# Nanobody mutations against a limonene-1,2-epoxide hydrolase domain protein

The surface this nanobody covers is built from strands rich in aromatic and aliphatic side chains, together with helical and loop residues and a scattering of charges. It belongs to a limonene-1,2-epoxide hydrolase domain-containing protein from Pseudomonadota. All structures and outcomes here are model predictions, and none comes from an experiment.

Target sequence: MRHCRENVRKFHCDFGIGNKFTVDWTVVHIAGAGNVVLNERNDIFLHENGWRITLPVMVTVTVENGVITVWRDYFDPADFDRQLNQIGK

Starting nanobody: QLQLVESGGGLVQAGGSMRLSCAASRNIRYDEAGWHRQAPGKQRELVAKIFLNFPDYADSVKGRFTISRDNTKNTVYLQMNSLKVEDTAVYYCAAFSFFRGLSYWGQGTQVTVSS

Computed backbone of the complex, before any changes:
């Protein structure tokens, strides 16, 4: 399976077989608080036909003994849906 | 923490139709969802997938199978028409978590197409 690799500013990842679109996770801010990593990122979804969705996301990840024990992601679903509806036009 | 449960499989005559259902334990509106199958002695292969409003199909099933979903029921469907003996396989529901980069799989449901 192809997964997004995290990197400091930008990377591409493939979803599914056939790769109709790609996602760039661009980290805007990153911080640590003990065993929790917090980041703000912009996720850019690009379809092969040229449309895109840009989505601000906040993420927290808790690591215990080398294992992720908590993963939270926050984004505005209305913003996602508004952009998605524009693609359908 | 996503559980997927398939239903709807069984025995069907060649040329017949069958609908598979996959119930998800949470909302999967923003996940890629799909169906894979594995025939005896073969590798698991993608059958159909859907992300947002974008379905995609394996060449061997185009025009015969339709993937759809009902987000109010957290359920993904595979409508299989004009079934062939070659479609005999265990069918697995799968989802890809868009924000976490993780895949989830159901336990599979047997579809058997008799001539």
């Amino acid at each position: 399976m192809r997964h997004c690799r995290e990197n400091v500013r930008k990377f591409h990842c493939d979803f599914g077989i056939g790769n109709k679109f790609t996602v760039d996770w661009t980290v805007v801010h990153i911080a640590g608080a003990g065993n929790v990593v917090l980041n703000e990122r912009n996720d850019i979804f690009l379809h092969e036909n040229g449309w895109r969705i840009t989505l601000p996301v906040m993420v927290t990840v808790t690591v215990e003994n080398g294992v992720i024990t908590v993963w939270r992601d926050y984004f505005d679903p209305a913003d996602f849906d508004r952009q998605l509806n524009q693609i359908g036009k | 923490q996503l559980q997927l449960v398939e239903s709807g499989g069984g025995l069907v005559q060649a040329g017949g139709s069958m609908r598979l259902s996959c119930a998800a334990s949470r909302n999967i509106r923003y996940d890629e969802a799909g169906w894979h199958r594995q025939a005896p002695g073969k590798q698991r292969e993608l059958v159909a997938k859907i992300f947002l409003n974008f379905p995609d199909y394996a060449d061997s099933v185009k025009g015969r199978f339709t993937i759809s979903r009902d987000n109010t029921k957290n359920t993904v469907y595979l409508q299989m028409n004009s079934l062939k003996v070659e479609d005999t396989a265990v069918y697995y529901c799968a989802a890809f978590s868009f924000f976490r980069g993780l895949s989830y799989w159901g336990q599979g449901t047997q579809v058997t197409v008799s001539s």

Each mutant is made from, and compared with, the parent sequence, meaning the best design so far. Mutations are always in the binder, and numbering runs sequentially along each chain instead of following an antibody scheme.

## K49I

What happens when a CDR2 lysine becomes isoleucine? Predicted binding is essentially unchanged. Lys49 only grazes the target from Phe15 to Asn19, while Ile49 settles against Gly16 and Ile17 in that stretch. Binder Asp56 also gains a salt bridge to target Lys20, but these additions bring no clear benefit, and the parent sequence stays.

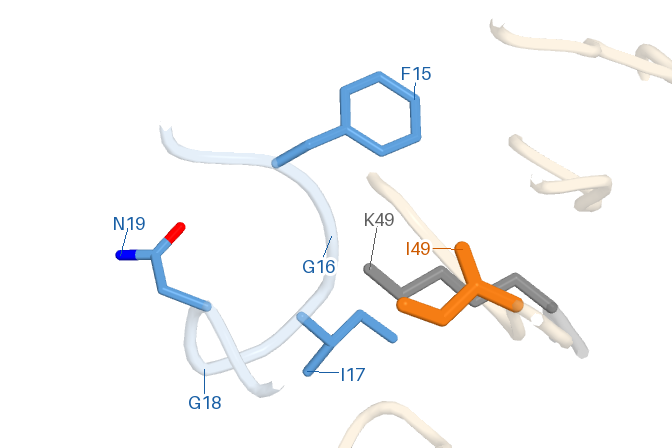
K49I beside target Phe15 to Asn19, with the old side chain gray, the new one orange and target residues blue. The close-ups each come from a single predicted structure, whose polar contacts are dashed; the text goes by what most predictions agree on, which may be fewer bonds.

## F54V and R100Y

How do valine in CDR2 and tyrosine in CDR3 fare together? They give a large predicted loss. In the parent sequence, Phe54 rests on target His47 and Trp51, while Arg100 lies against target Trp71, hydrogen-bonds to its backbone and pairs with target Asp73. The mutant cannot be placed reliably, and either mutation could be responsible.

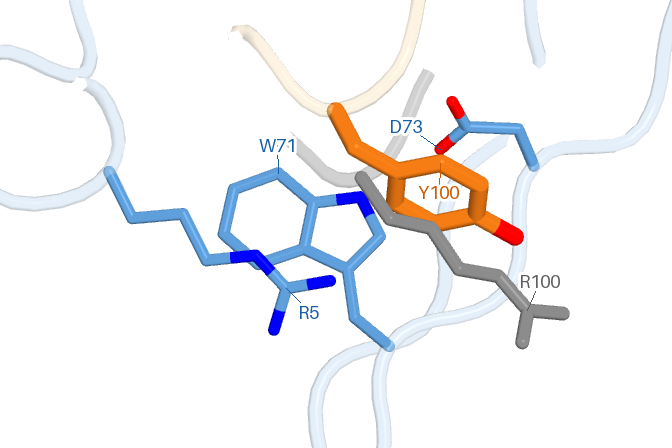
R100Y with target Arg5, Trp71 and Asp73.

## K49L and F98P

What follows from leucine at 49 and proline in CDR3? The pair is predicted to improve binding, and both enter the parent sequence. Leu49 meets target Phe15 and Gly16, which lysine only brushes. Pro98 keeps phenylalanine's contacts with target Val23 and Phe45 and adds a backbone hydrogen bond to target Trp25. Proline may stiffen the loop in a useful shape, though its effect cannot be separated from leucine's.

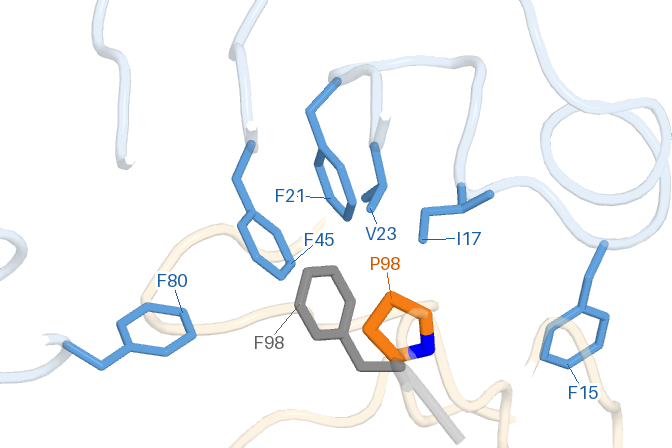
F98P among target residues including Phe21, Val23 and Phe45.

## E32V

Does exchanging a CDR1 glutamate for valine matter? The mutant is predicted to bind about as well, and Glu32 stays. Glutamate skims target Phe15 and Gly16, whereas valine leans on target Phe21. A nonpolar contact here apparently offers little net advantage.

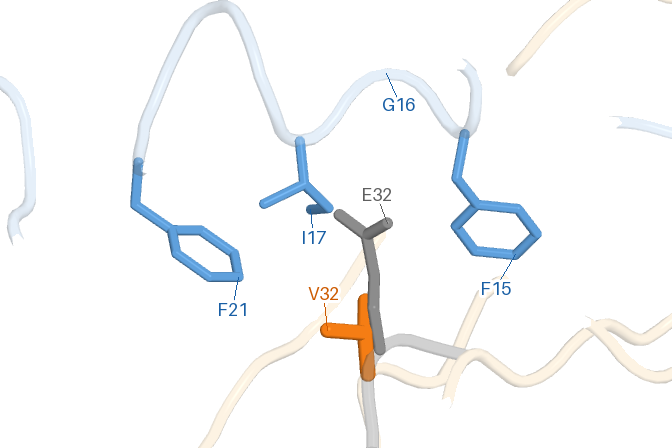
E32V near target Phe15, Gly16, Ile17 and Phe21.

## E32I and F99Q

What if isoleucine at 32 accompanies glutamine in CDR3? This is predicted to impair binding. No dependable pose emerges, but the parent's Phe99 sits among target Phe45, Leu55, Val57 and Phe75, a greasy setting for a polar amide. Since valine is tolerated at 32, F99Q is the likelier cause, although it is not tested alone.

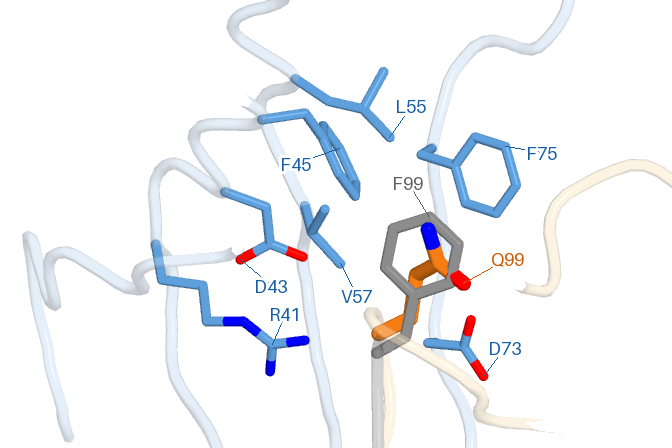
F99Q with target residues including Phe45, Leu55, Val57 and Phe75.

## D56E and R100P

How does the binder respond to a longer acid in CDR2 and proline at 100? It is predicted to bind far worse. Asp56 normally touches target Lys20. Proline cannot reproduce Arg100's salt bridge to target Asp73 and may also distort CDR3, but with the mutant's placement uncertain, this remains an inference.

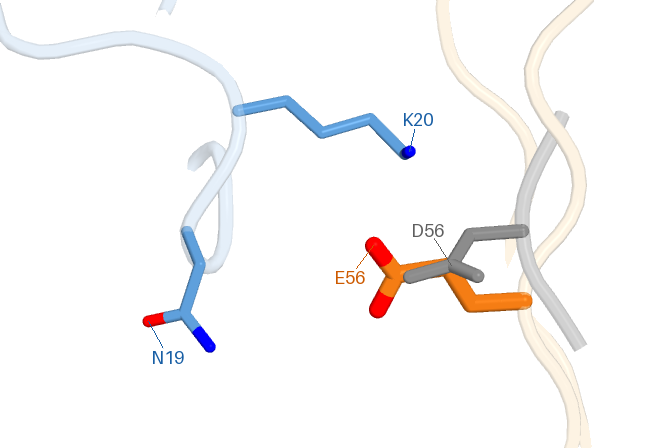
D56E beside target Asn19 and Lys20.

## L52Y

What does tyrosine do in place of leucine at CDR2 position 52? It brings a predicted gain and joins the parent sequence. Leucine contacts target Phe80 and Leu84, and tyrosine only Leu84, so local packing does not explain the result. The benefit may come from a shift in pose: binder Tyr30 now reaches target Leu84 and hydrogen-bonds to the backbone of target Pro77, while binder His36 bonds to that of target Ile17.

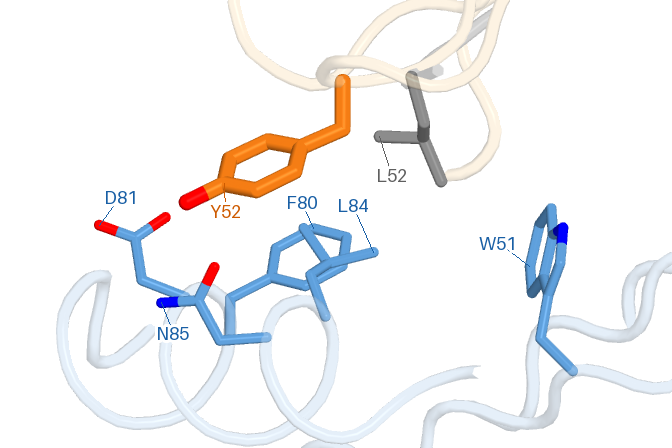
L52Y with target Trp51, Phe80, Asp81, Leu84 and Asn85.

## F96Y and P98I

Where do tyrosine and isoleucine in CDR3 leave the design? Predicted binding is about level, so neither is kept. Tyr96 gains a hydrogen bond to the backbone of target Asp14 but gives up target Val23. Ile98 adds target Phe80 and preserves the backbone bond to target Trp25, which therefore does not require proline.

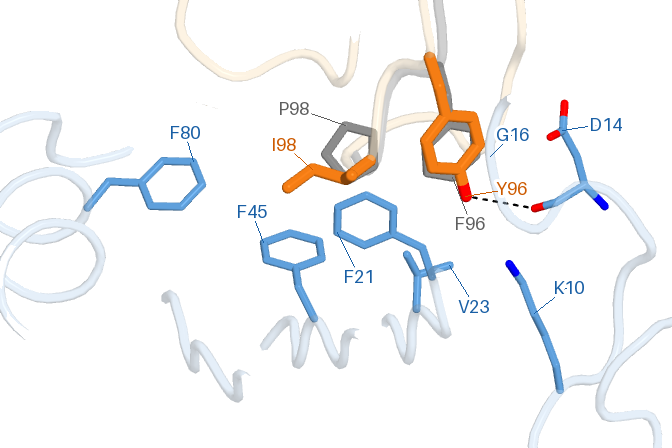
F96Y and P98I with target residues including Asp14, Phe21, Phe45 and Phe80.

## E32I and Y52T

What comes of putting beta-branched residues at 32 and 52? The predicted loss is large. Ile32 adds packing against target Phe15 but lacks the hydrogen bond Glu32 now makes to the backbone of target Ile17. Thr52 still touches target Leu84, yet the pose moves and binder Tyr30 loses its bond to target Pro77 and its packing against Asp81 and Leu84. The smaller threonine may fail to support the earlier pose, though Ile32 could contribute.

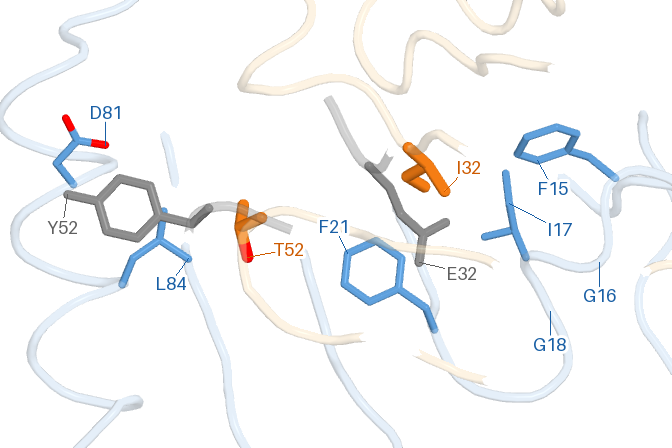
E32I and Y52T with target residues including Ile17, Phe21 and Leu84.

## Y52L and P98I

How does restoring Leu52 combine with isoleucine at 98? The mutant is predicted to bind worse. Leu52 retains target Leu84 and Ile98 retains the bond to target Trp25, but binder Tyr30 again loses its hold on the target's Pro77 backbone and Leu84. Because L52Y alone is a predicted gain, its reversal is the more plausible cause.

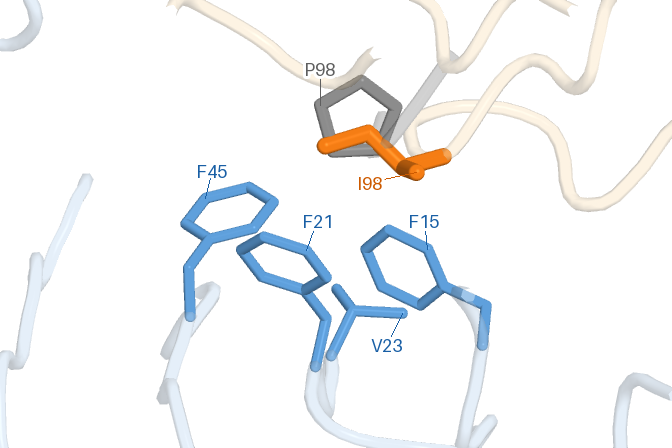
P98I with target Phe15, Phe21, Val23 and Phe45.

## Y30F

What is the effect of removing the hydroxyl from this CDR1 tyrosine? It is predicted to impair binding severely. Tyr30 lies against target Phe75, Pro77, Phe80, Asp81 and Leu84, hydrogen-bonding to Asp81 and the Pro77 backbone. Phenylalanine keeps the ring but yields no trustworthy pose, suggesting that the polar bonds help fix the binder in place.

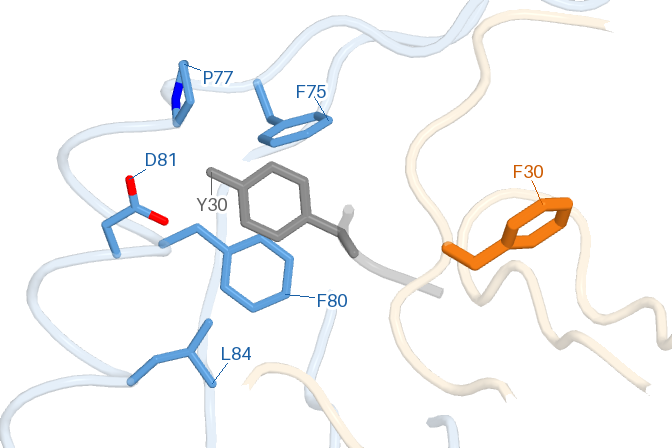
Y30F laid onto the parent's pose, with target Phe75, Pro77, Phe80, Asp81 and Leu84.

## Y30R and F51M

What if flexible chains replace rings in CDR1 and CDR2? A large predicted loss follows. Arg30 forms a salt bridge with target Asp81 but loses the bond to target Pro77. Phe51 contacts target Phe21, Trp51, Phe80 and Leu84, of which methionine keeps only Phe21, and the pose shifts. The new charge pair apparently cannot make up for what is lost.

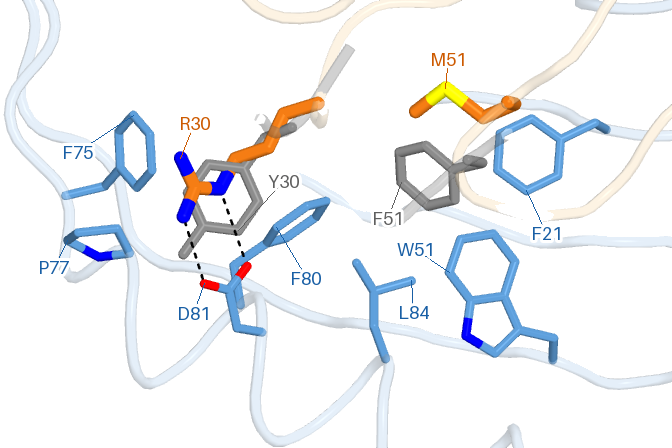
Y30R and F51M with target residues including Phe21, Trp51, Pro77 and Asp81.

## Y30H and G101Y

How do histidine at 30 and tyrosine in place of a CDR3 glycine perform? Together they are predicted to bind far worse. There is no reliable pose to inspect. Histidine may be too short for Tyr30's hydrogen bonds, while Gly101, which just skirts target Phe15 and Trp25, may provide flexibility or clearance that tyrosine removes.

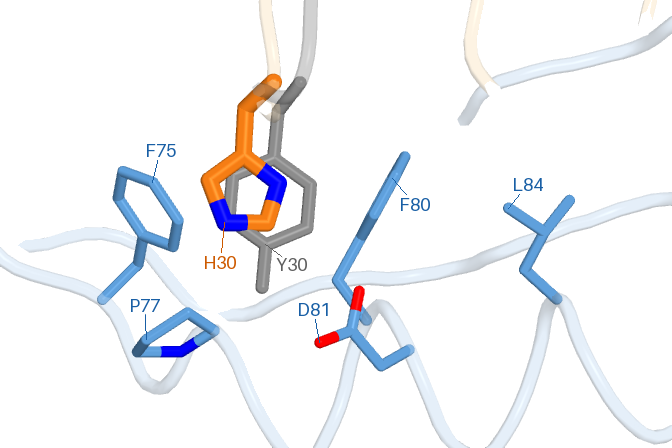
Y30H with target Phe75, Pro77, Phe80, Asp81 and Leu84.

## Y30W and F99M

What about tryptophan at 30 with methionine at 99? Predicted binding hardly moves, and the parent sequence stands. Trp30 covers target Phe75, Pro77 and Phe80 and still donates a hydrogen bond to target Asp81. Its larger ring may offset the missing Pro77 bond. Met99 preserves most of phenylalanine's nonpolar contacts, including target Leu55 and Val57.

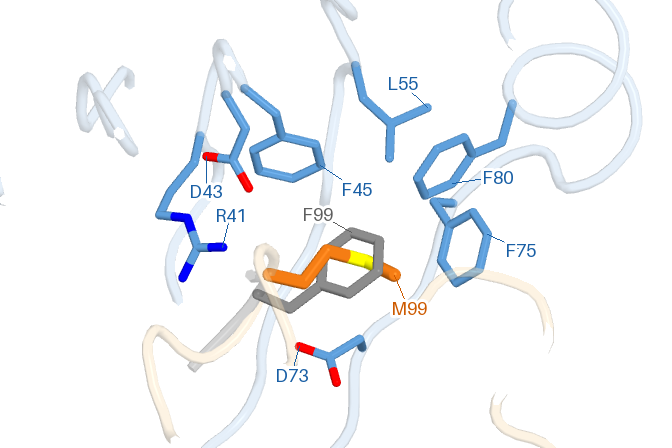
F99M with target residues including Phe45, Leu55, Phe75 and Phe80.

## F51Q and A94M

What results from glutamine at 51 and methionine at the base of CDR3? The result is a predicted loss. Gln51 touches target Phe15 and Phe21 but surrenders target Trp51, Phe80 and Leu84. Met94 loses alanine's contact with target Ile17 and scarcely reaches target Arg2. Reduced nonpolar packing at either position could account for it.

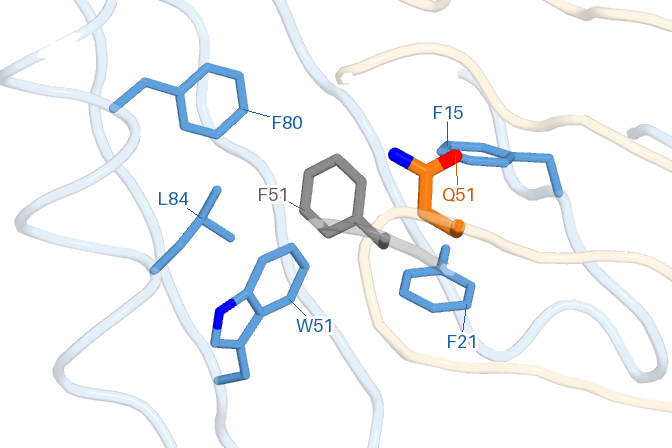
F51Q with target Phe15, Phe21, Trp51, Phe80 and Leu84.

## F96S and P98R

How does CDR3 fare with serine and arginine? These polar residues are predicted to impair binding. Phe96 spans target Phe15, Gly16, Phe21 and Val23, whereas serine reaches only Gly16. Arg98 keeps the bond to target Trp25 and adds others to the backbones of target Phe15 and Phe21. Those bonds may not repay the loss of a ring or the cost of placing a charge among aromatics.

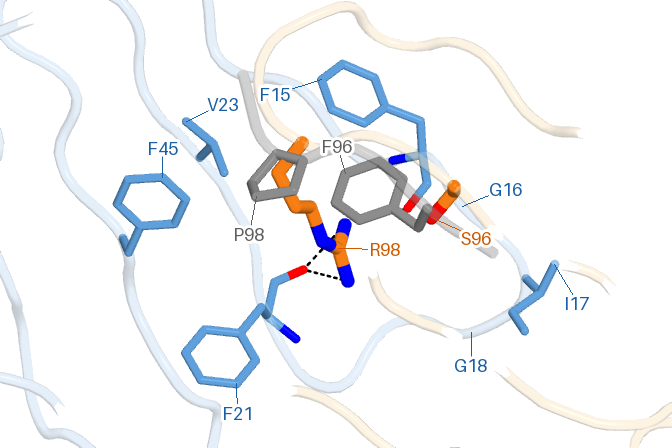
P98R and F96S with target residues including Phe15, Phe21, Val23 and Phe45.

## L49F and A94I

Does extra hydrophobic bulk at 49 and 94 make a difference? No appreciable change in binding is predicted, and neither mutation is carried forward. Phe49 keeps leucine's contact with target Ile17 but drops Gly18. Ile94, unlike alanine, has no consistent partner on the target, so the added bulk seems to go unused.

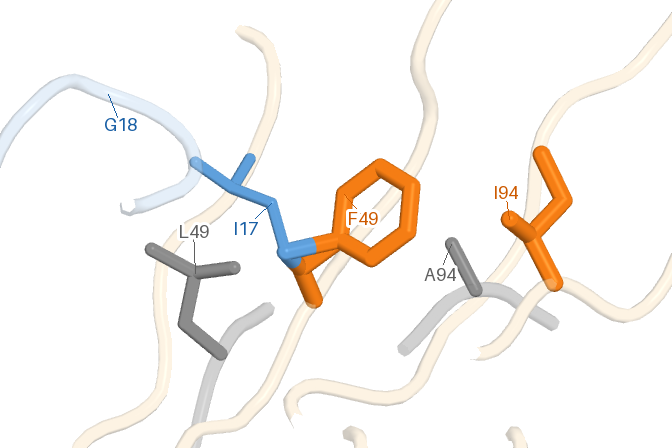
L49F and A94I beside target Ile17 and Gly18.

## R100N and L102H

What happens with asparagine and histidine in CDR3? They are predicted to improve binding greatly, and both pass into the parent sequence. Asn100 still rests on target Trp71 but lacks arginine's hydrogen bond and its salt bridge to target Asp73. Leu102 lightly brushes target Trp71, and His102 makes no lasting contact.

These local changes do not explain the gain, but the pose also shifts. Binder Glu32 leaves target Ile17 to form a salt bridge with target Arg2, pack against Phe15 and bond to the Gly16 backbone. This rearrangement may be the benefit, though neither mutation can be credited alone.

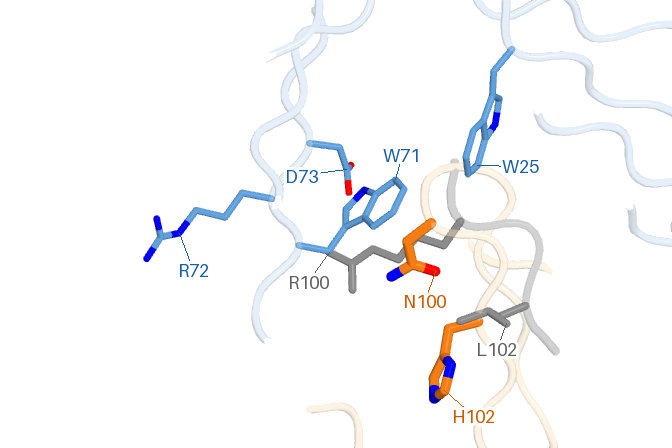
R100N and L102H with target Trp25, Trp71, Arg72 and Asp73.

## F51Y and F99M

How does tyrosine at 51 combine with methionine at 99? This mutant is predicted to bind much worse. Tyr51 keeps target Phe21 but trades target Phe15 and Phe45 for Trp51. Met99 retains the backbone bond to target Arg41 while losing target Leu55, Val57 and Phe80. Methionine holds those contacts alongside Y30W, so its fit may depend on the pose and the accompanying mutation.

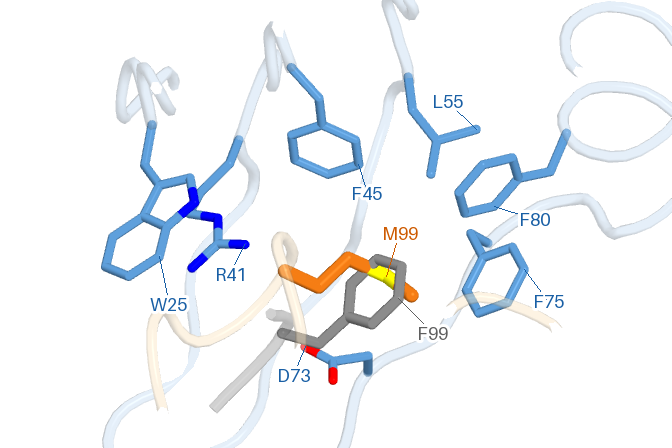
F99M with target residues including Arg41, Phe45, Leu55 and Phe80.

## The resulting design

The best design overall carries K49L, L52Y, F98P, R100N and L102H. It is predicted to bind far better than the starting nanobody, with a confidently modelled interface.

Final sequence: QLQLVESGGGLVQAGGSMRLSCAASRNIRYDEAGWHRQAPGKQRELVALIFYNFPDYADSVKGRFTISRDNTKNTVYLQMNSLKVEDTAVYYCAAFSPFNGHSYWGQGTQVTVSS

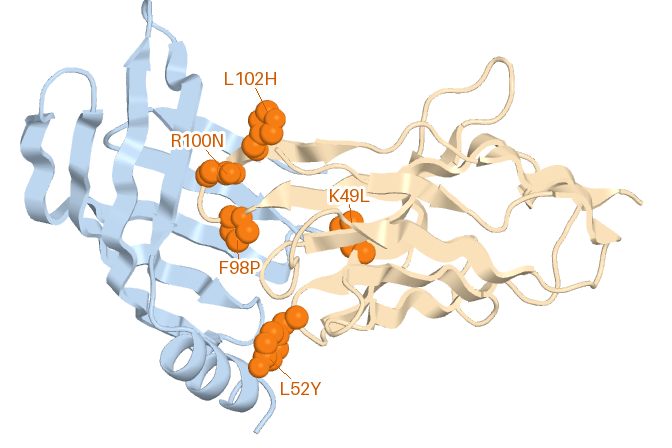
The final complex, with the target pale blue, the binder pale orange and side chains that differ from the start as orange spheres.

## What this target wants from a binder

The predictions favor nonpolar packing supported by well-placed hydrogen bonds. At binder position 30, they favor a large aromatic that can bond to target Asp81: tyrosine, or tryptophan in the one pairing tried. Tyr52 is preferred to leucine and, in the final pose, bonds to target Asp81 and Asn85.

Binder Phe51, Phe96 and Phe99 cover the target's hydrophobic strands, with Phe99 reaching target Leu55 and Val57. Leu49 with Pro98 is a favored pair, as is Asn100 with His102, so a salt bridge to target Asp73 is dispensable. Binder Arg29, Glu32 and Asp56 supply the final charge pairs, with target Asp81, Arg2 and Lys20 respectively.

The predictions argue most directly against removing Tyr30's hydroxyl. On the less certain evidence of paired mutations, they also disfavor glutamine at 51 or 99, methionine or tyrosine at 51, threonine at 52, serine at 96 with arginine at 98, and tyrosine or proline at 100.